# Designing a minibinder against a Bradyrhizobium stress responsive protein

The target is a stress responsive protein from Bradyrhizobium.

Target sequence: MFLHVVMMQFNRDADAQFHQRVQHYCARIKSECDGVAGYDFQPNLASRSDGLDHAVIGAFADSAAHDRYQVSSAHQEMKAYMASFIERLVVCDSEIQTFS

Starting binder sequence: MSKEVKEYLKEFFKKNSYYFKLWEKFKKKYGEEDEKVILLLVLLVALDKLMDEYLIKNHKAKSKEEKEKVFDEFVEESKEIYKAYEEVAEELEK

Every structure and binding outcome here is computed, and none comes from a measurement.

## The binder's second helix and its neighbours

The first mutant is L41R+I56A. Both positions are on the binder's second helix, where Leu41 rests against target Val71 and Ile56 against target Leu89. Predicted binding under this pair is severely impaired, and no reliable bound arrangement emerges. A charge beside Val71 or the loss of bulk beside Leu89 could be responsible. The starting design remains the running best.

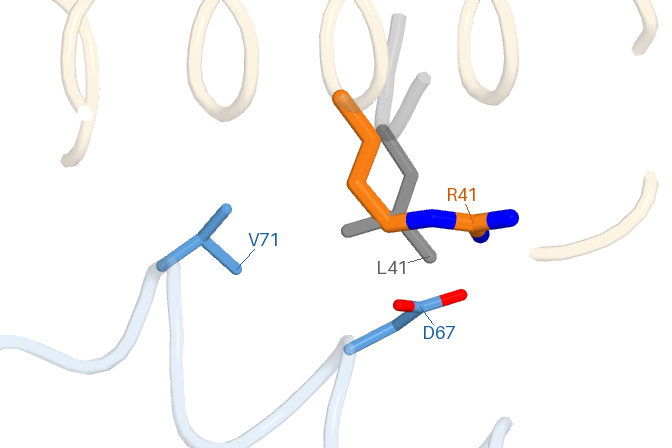
L41R near target Asp67 and Val71, with the old side chain gray, the new one orange and target residues blue. These views use one predicted model apiece and draw its polar contacts as dashes; a bond that most other predictions lack is treated as absent in the text.

Next is F13W+D52Q+I56W. Binder Phe13, on the first helix, lies against target Lys79 and Ala80, binder Asp52 forms a salt bridge with that lysine, and binder Ile56 meets target Leu89. With these replacements, the binder is expected to bind far worse. Its placement becomes uncertain, perhaps because two tryptophans crowd the interface while a charge pair disappears.

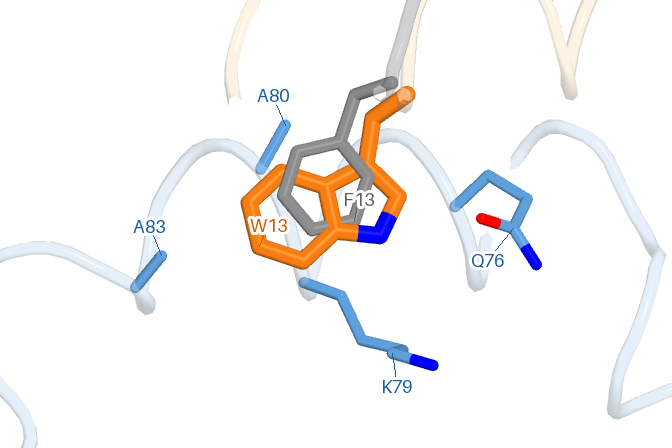
F13W beside target Gln76, Lys79, Ala80 and Ala83.

L41V alone shortens a binder side chain that touches target Val71. The prediction is a poorer binder than the running best. Val41 still reaches Val71, and binder Phe13 and Trp23 gain contacts with target Ala83 and Val71 respectively, but binder Val45 loses target Asp67. The shorter residue may make the helix settle less favorably.

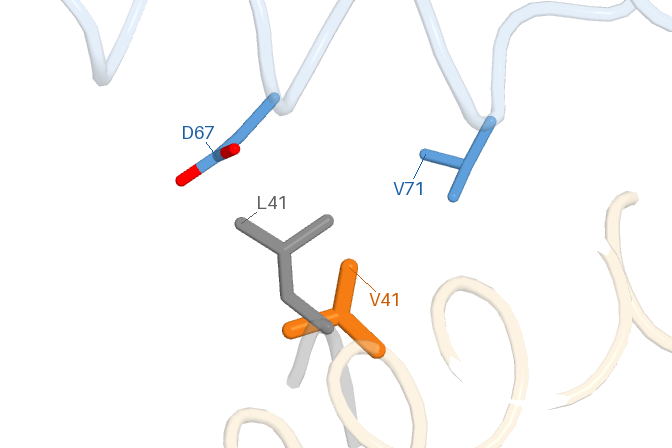
L41V with target Asp67 and Val71.

E32L+L44T+D52A alters binder Glu32, a loop residue paired with target Arg68, along with Leu44, which touches target Val71, and Asp52, the partner of target Lys79. Modelled binding is greatly impaired, with no dependable docking. Removing two salt bridges while making a hydrophobic contact more polar plausibly costs too much, though the individual contributions are unknown.

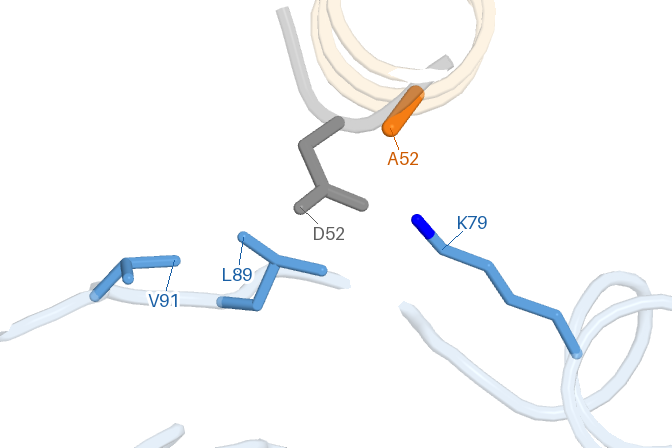
D52A, laid onto the earlier design's pose, with target Lys79, Leu89 and Val91.

L44F+I56V enlarges the binder's Leu44, next to target Val71, and trims its Ile56, next to target Leu89. If both are made, the binder is predicted to bind much worse. The complex has no trustworthy geometry. Both replacements stay hydrophobic, which suggests that size or shape matters at one or both sites.

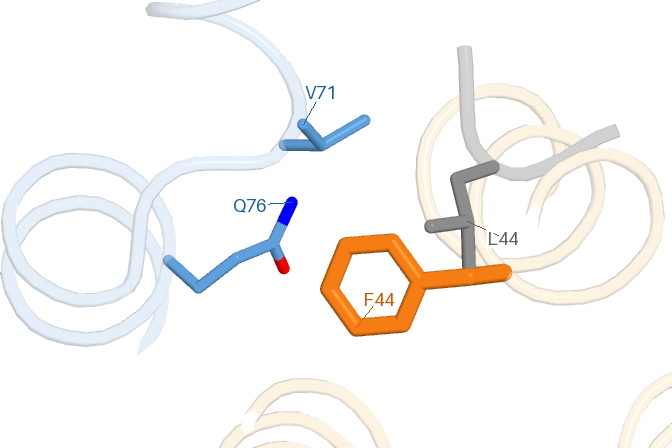
L44F near target Val71 and Gln76.

L41V+K49F changes binder Leu41, against target Val71, and binder Lys49, which only grazes target Gln70. This is computed to be a far poorer binder than the running best, and it cannot be placed with confidence. L41V alone does less harm, so exchanging the charged lysine for an aromatic ring probably adds to the damage.

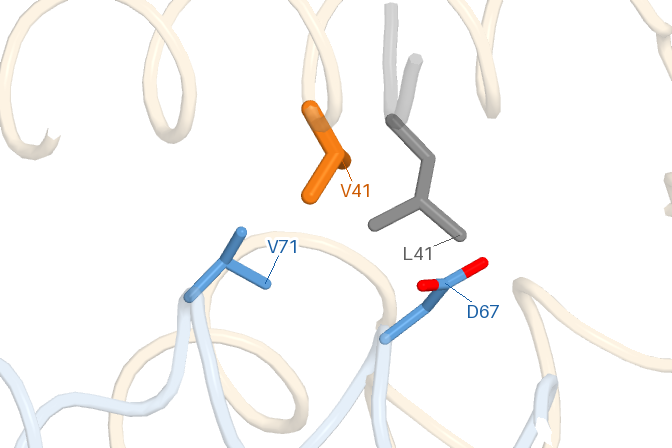
L41V, superimposed on the earlier design's pose, with target Asp67 and Val71.

## Around target Val71 and Arg88

F20L+H59Y, again made on the starting design, involves two separate patches. Binder Phe20 covers target Val71, Ser72 and Ser73, while binder His59 leans on target Arg88. Predicted binding is improved, and this mutant becomes the running best.

Leu20 keeps target Val71 and Ser73, and Tyr59 both lies against Arg88 and hydrogen bonds to it. The binder shifts, loosening its Leu44 from target Val71 and its Val45 from target Asp67. The new hydrogen bond and a better fit for leucine are both reasonable explanations, but neither replacement is tested alone.

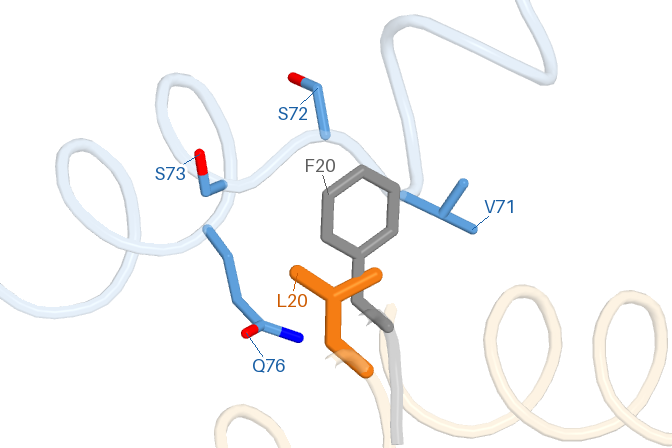
F20L with target Val71, Ser72, Ser73 and Gln76.

V45I adds one carbon to binder Val45, which now only skims target Gln70 and Val71. With this replacement, the binder is expected to bind far better, and Ile45 is carried forward. It reaches target Asp67, restoring the contact lost in the shift. Isoleucine keeps valine's branched, nonpolar character, so the gain likely comes from filling a small gap against the target helix.

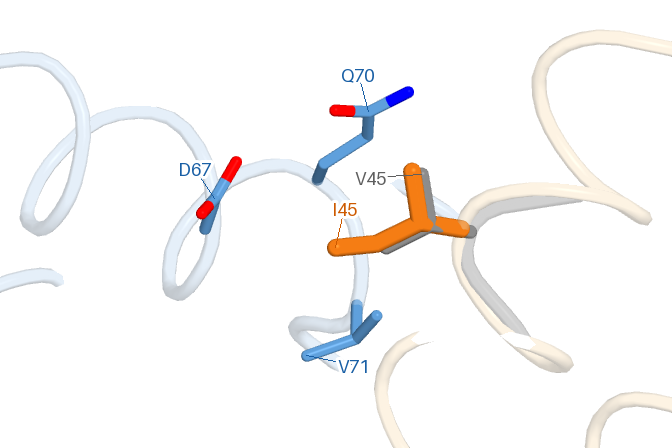
V45I beside target Asp67, Gln70 and Val71.

## Along the target's helical face

L9F enlarges Leu9 on the binder's first helix, a residue with no consistent target contact. The prediction puts it on par with the running best. Phe9 reaches target Ala83, but that small contact apparently adds little, and the mutant is not kept.

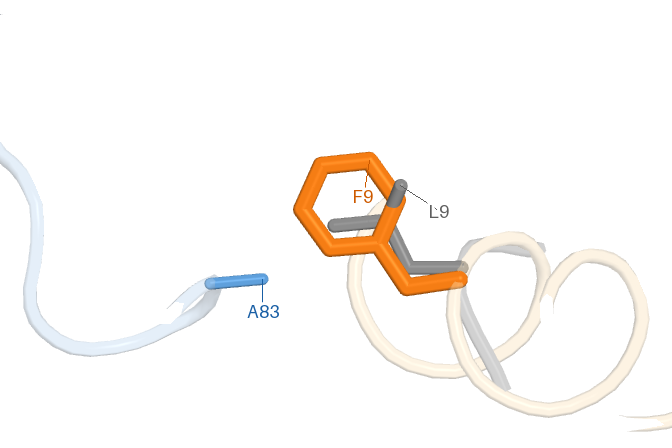
L9F near target Ala83.

L44G removes the side chain of binder Leu44, which at this point just brushes target Val71. Modelled binding is sharply impaired, and no convincing complex forms. So slight a contact does not explain the loss. Glycine tends to destabilize helices, and the leucine may also support the binder's own fold.

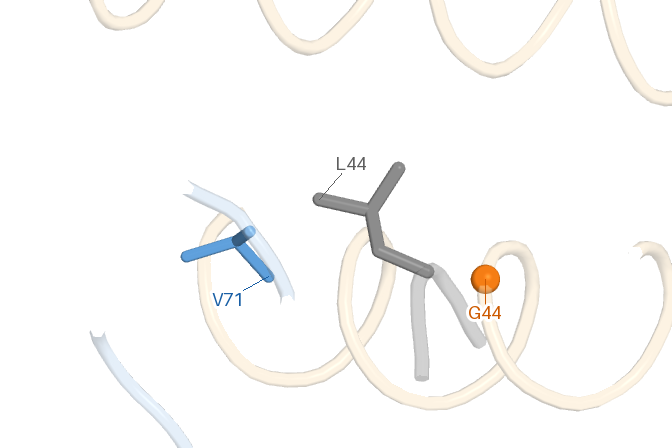
L44G beside target Val71.

In F13Y+L44F+L55Y, binder Phe13 starts against target Lys79, Ala80 and Ala83, binder Leu44 at the edge of target Val71, and binder Leu55 against target Ile86. If all three are made, the binder is predicted to bind far worse.

Locally, the replacements look productive. Tyr13 keeps its partners, Phe44 meets target Val71 and Gln76, and Tyr55 touches target Ile86 and Leu89 while hydrogen bonding to the Ala83 backbone. However, binder Leu41 and Ile45 lose target Val71 and Asp67 respectively, and binder Asp48 loses its hydrogen bond to target Gln70. The added bulk may lever the second helix out of its seat.

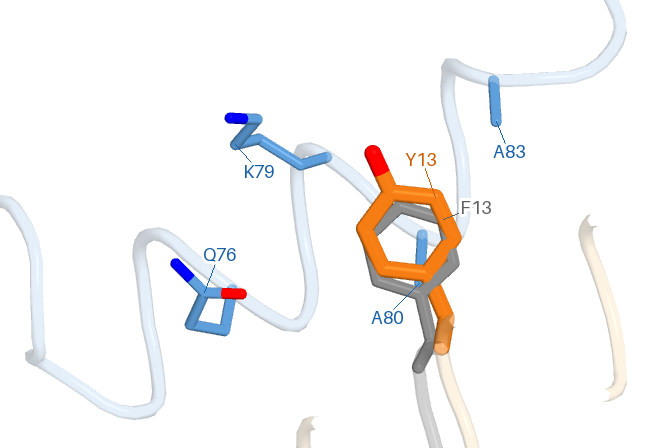
F13Y with target Gln76, Lys79, Ala80 and Ala83.

L9F+L41Q+M51L changes binder Leu9, which has no regular partner, Leu41, which touches target Val71, and Met51, which lies along target Lys79. This is computed to be a better binder than the running best, and all three replacements are carried forward.

Phe9 meets target Ala83, while Gln41 and Leu51 keep their predecessors' partners. Binder Ile45 gains target Gln70. Binder Asp48 gives up its hydrogen bonds to target Gln76 and the Lys79 backbone, plus its packing against that lysine, but keeps the salt bridge. Since L9F alone is neutral, the benefit probably involves L41Q, M51L or the combination. Glutamine may offer enough reach for Val71 with a tip suited to the polar surroundings.

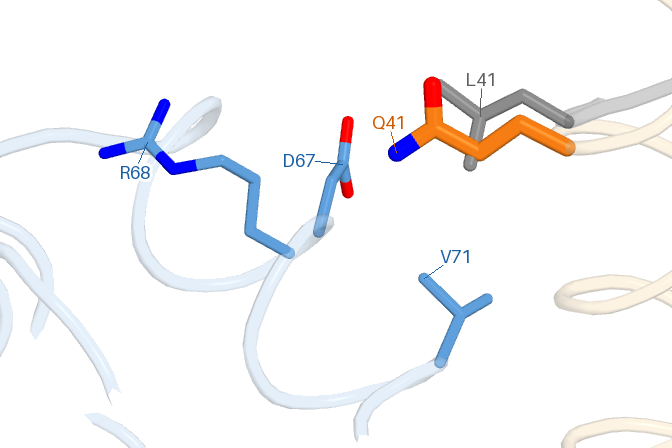
L41Q near target Asp67, Arg68 and Val71.

## The binder's first helix and the contacts at target Lys79

M1S+F13Y+D48S comes next. Binder Met1 touches target Ser84, binder Phe13 covers target Lys79, Ala80 and Ala83, and binder Asp48 hydrogen bonds to target Gln70 and pairs with Lys79. Predicted binding under these replacements is impaired.

The binder moves, and its Ser1 has no lasting contact. Tyr13 hydrogen bonds to target Arg21 and Tyr25 and rests on target Ala80 and Tyr81, while Ser48 touches target Gln76 and hydrogen bonds to Lys79. Binder Lys6 gains a salt bridge to target Asp13, but binder Leu20, Trp23 and Gln41 all leave target Val71. The new polar contacts seem not to repay the loss of that cluster.

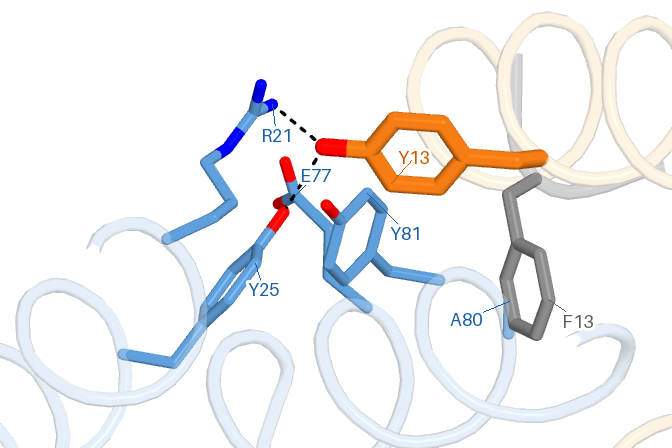
F13Y, with the old binder laid onto the new pose, near target Arg21, Tyr25, Glu77, Ala80 and Tyr81.

E24Q neutralizes binder Glu24, a first-helix residue with no stable partner on the target. With it, the binder is expected to bind about equally well. Gln24 only grazes target Ser73, suggesting that this peripheral charge matters little. The running best is unchanged.

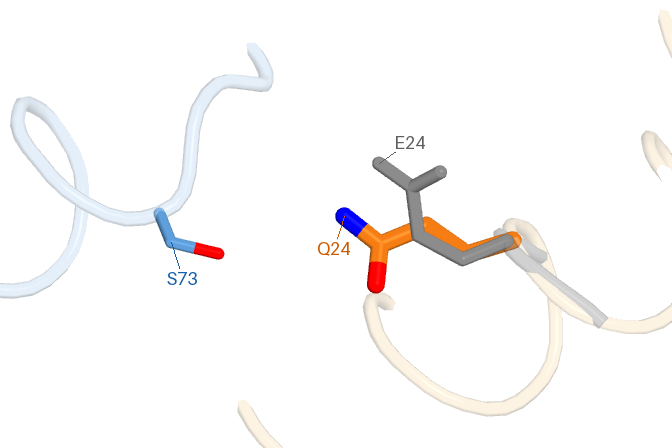
E24Q beside target Ser73.

F13S+I45A shrinks two binder residues: Phe13, over target Lys79, Ala80 and Ala83, and Ile45, against target Asp67, Gln70 and Val71. The prediction is a far poorer binder than the running best. Ser13 scarcely reaches target Ala80 and Tyr81, and Ala45 holds no steady contact. The binder shifts, and its Leu20, Trp23 and Gln41 again leave target Val71. Removing nonpolar bulk from both helices likely lets it slide.

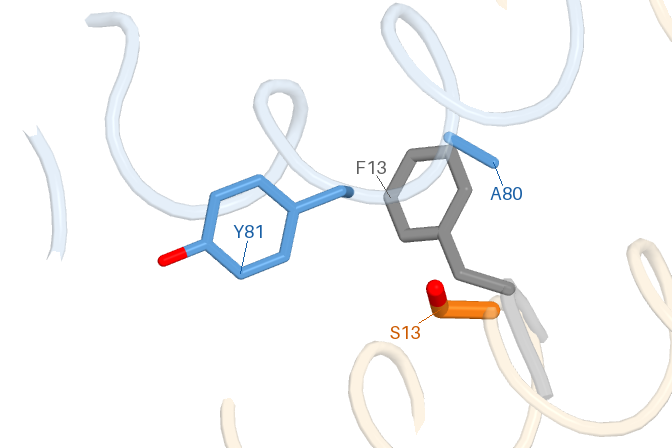
F13S, with the old binder overlaid on the new pose, near target Ala80 and Tyr81.

L20A cuts back binder Leu20, which contacts target Val71, Ser73 and Gln76. Modelled binding is heavily impaired. Ala20 retains only Ser73, and binder Met1, Phe9 and Ile45 lose target Ser84, Ala83 and Gln70 respectively. New contacts, including a salt bridge from binder Lys21 to target Glu77, do not compensate. Phenylalanine and leucine both reach target Val71 from here, so alanine is probably too short.

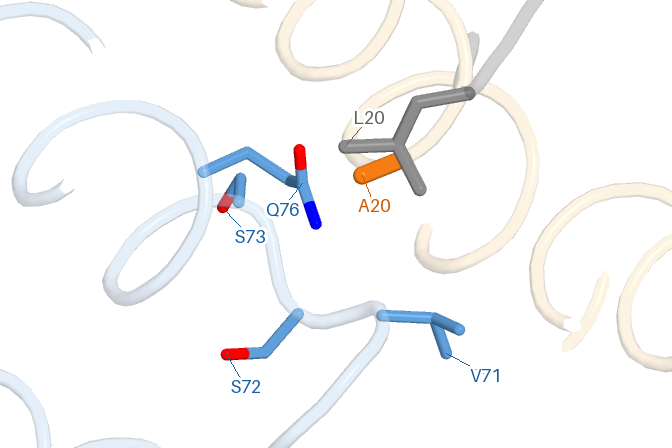
L20A with target Val71, Ser72, Ser73 and Gln76.

D52L puts a hydrophobic residue in place of binder Asp52, which forms a salt bridge with target Lys79 and touches target Leu89. If it is made, the binder is predicted to bind much worse. Leu52 makes only glancing contact with target Leu89 and Val91, and binder Gln41, Leu51 and Leu55 lose target Val71, Lys79 and Ile86 respectively. Despite the nonpolar neighbours, the charge pair appears to be what positions this part of the helix.

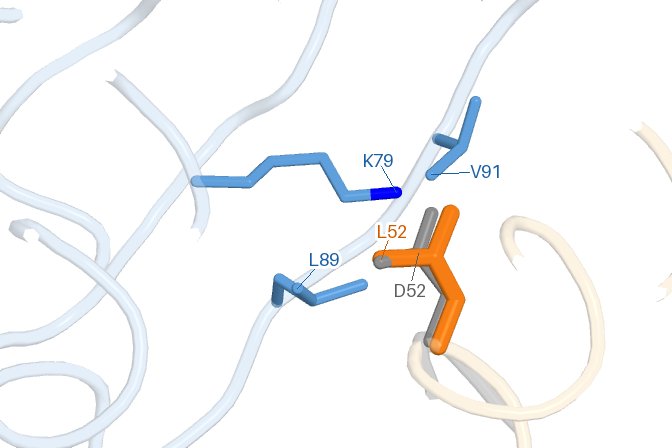
D52L near target Lys79, Leu89 and Val91.

M1P+E77I changes binder Met1, beside target Ser84, and binder Glu77, which sits on the third helix without a persistent target contact. It is computed to be on par with the running best and is not kept. Pro1 still touches Ser84, and Ile77 finds no steady partner. Binder Asp48 regains its hydrogen bonds to target Gln76 and the Lys79 backbone, with no evident net benefit.

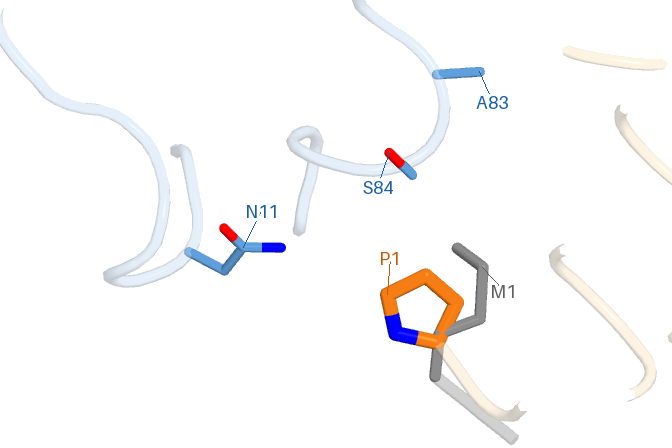
M1P with target Asn11, Ala83 and Ser84.

## The interface as a whole

The best design overall is L9F+F20L+L41Q+V45I+M51L+H59Y. It is predicted to bind far better than the start, with a confidently modelled interface.

Final binder sequence: MSKEVKEYFKEFFKKNSYYLKLWEKFKKKYGEEDEKVILLQVLLIALDKLLDEYLIKNYKAKSKEEKEKVFDEFVEESKEIYKAYEEVAEELEK

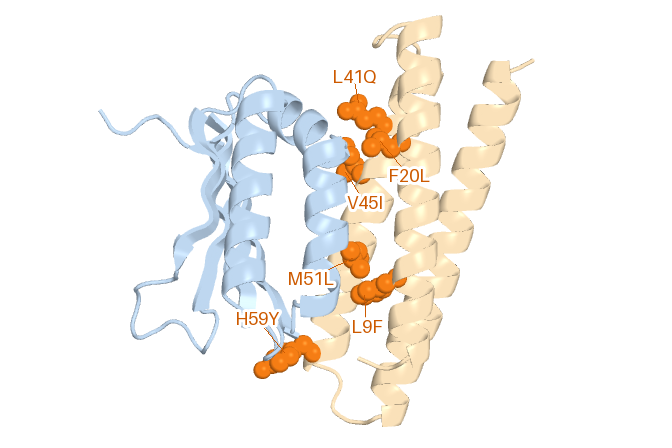
The final complex, with the target pale blue, the binder pale orange and side chains that differ from the start as orange spheres.

The predictions favor a binder that surrounds target Val71 with side chains of adequate reach, here Leu20, Trp23, Gln41 and Ile45. Isoleucine at binder position 45, extending to target Asp67, is the clearest single gain. Position 20 needs more nonpolar bulk than alanine, and position 41 accommodates leucine or glutamine but fares worse with valine.

They also favor acidic residues facing target Lys79, with stronger evidence for binder Asp52 than Asp48, flanked by binder Phe13 and Leu51. Further along, binder Leu55 and Ile56 supply aliphatic contacts to target Ile86 and Leu89, and binder Tyr59 offers a ring and a hydrogen bond to target Arg88. These flanking and outer positions are only changed in combinations, so their preferences are less certain.

The predictions argue against glycine at binder position 44, leucine at 52, shrinking 13 and 45 together, and adding several larger aromatics at once. Extra contacts bring no predicted benefit in these mutants when the cluster around target Val71 comes apart.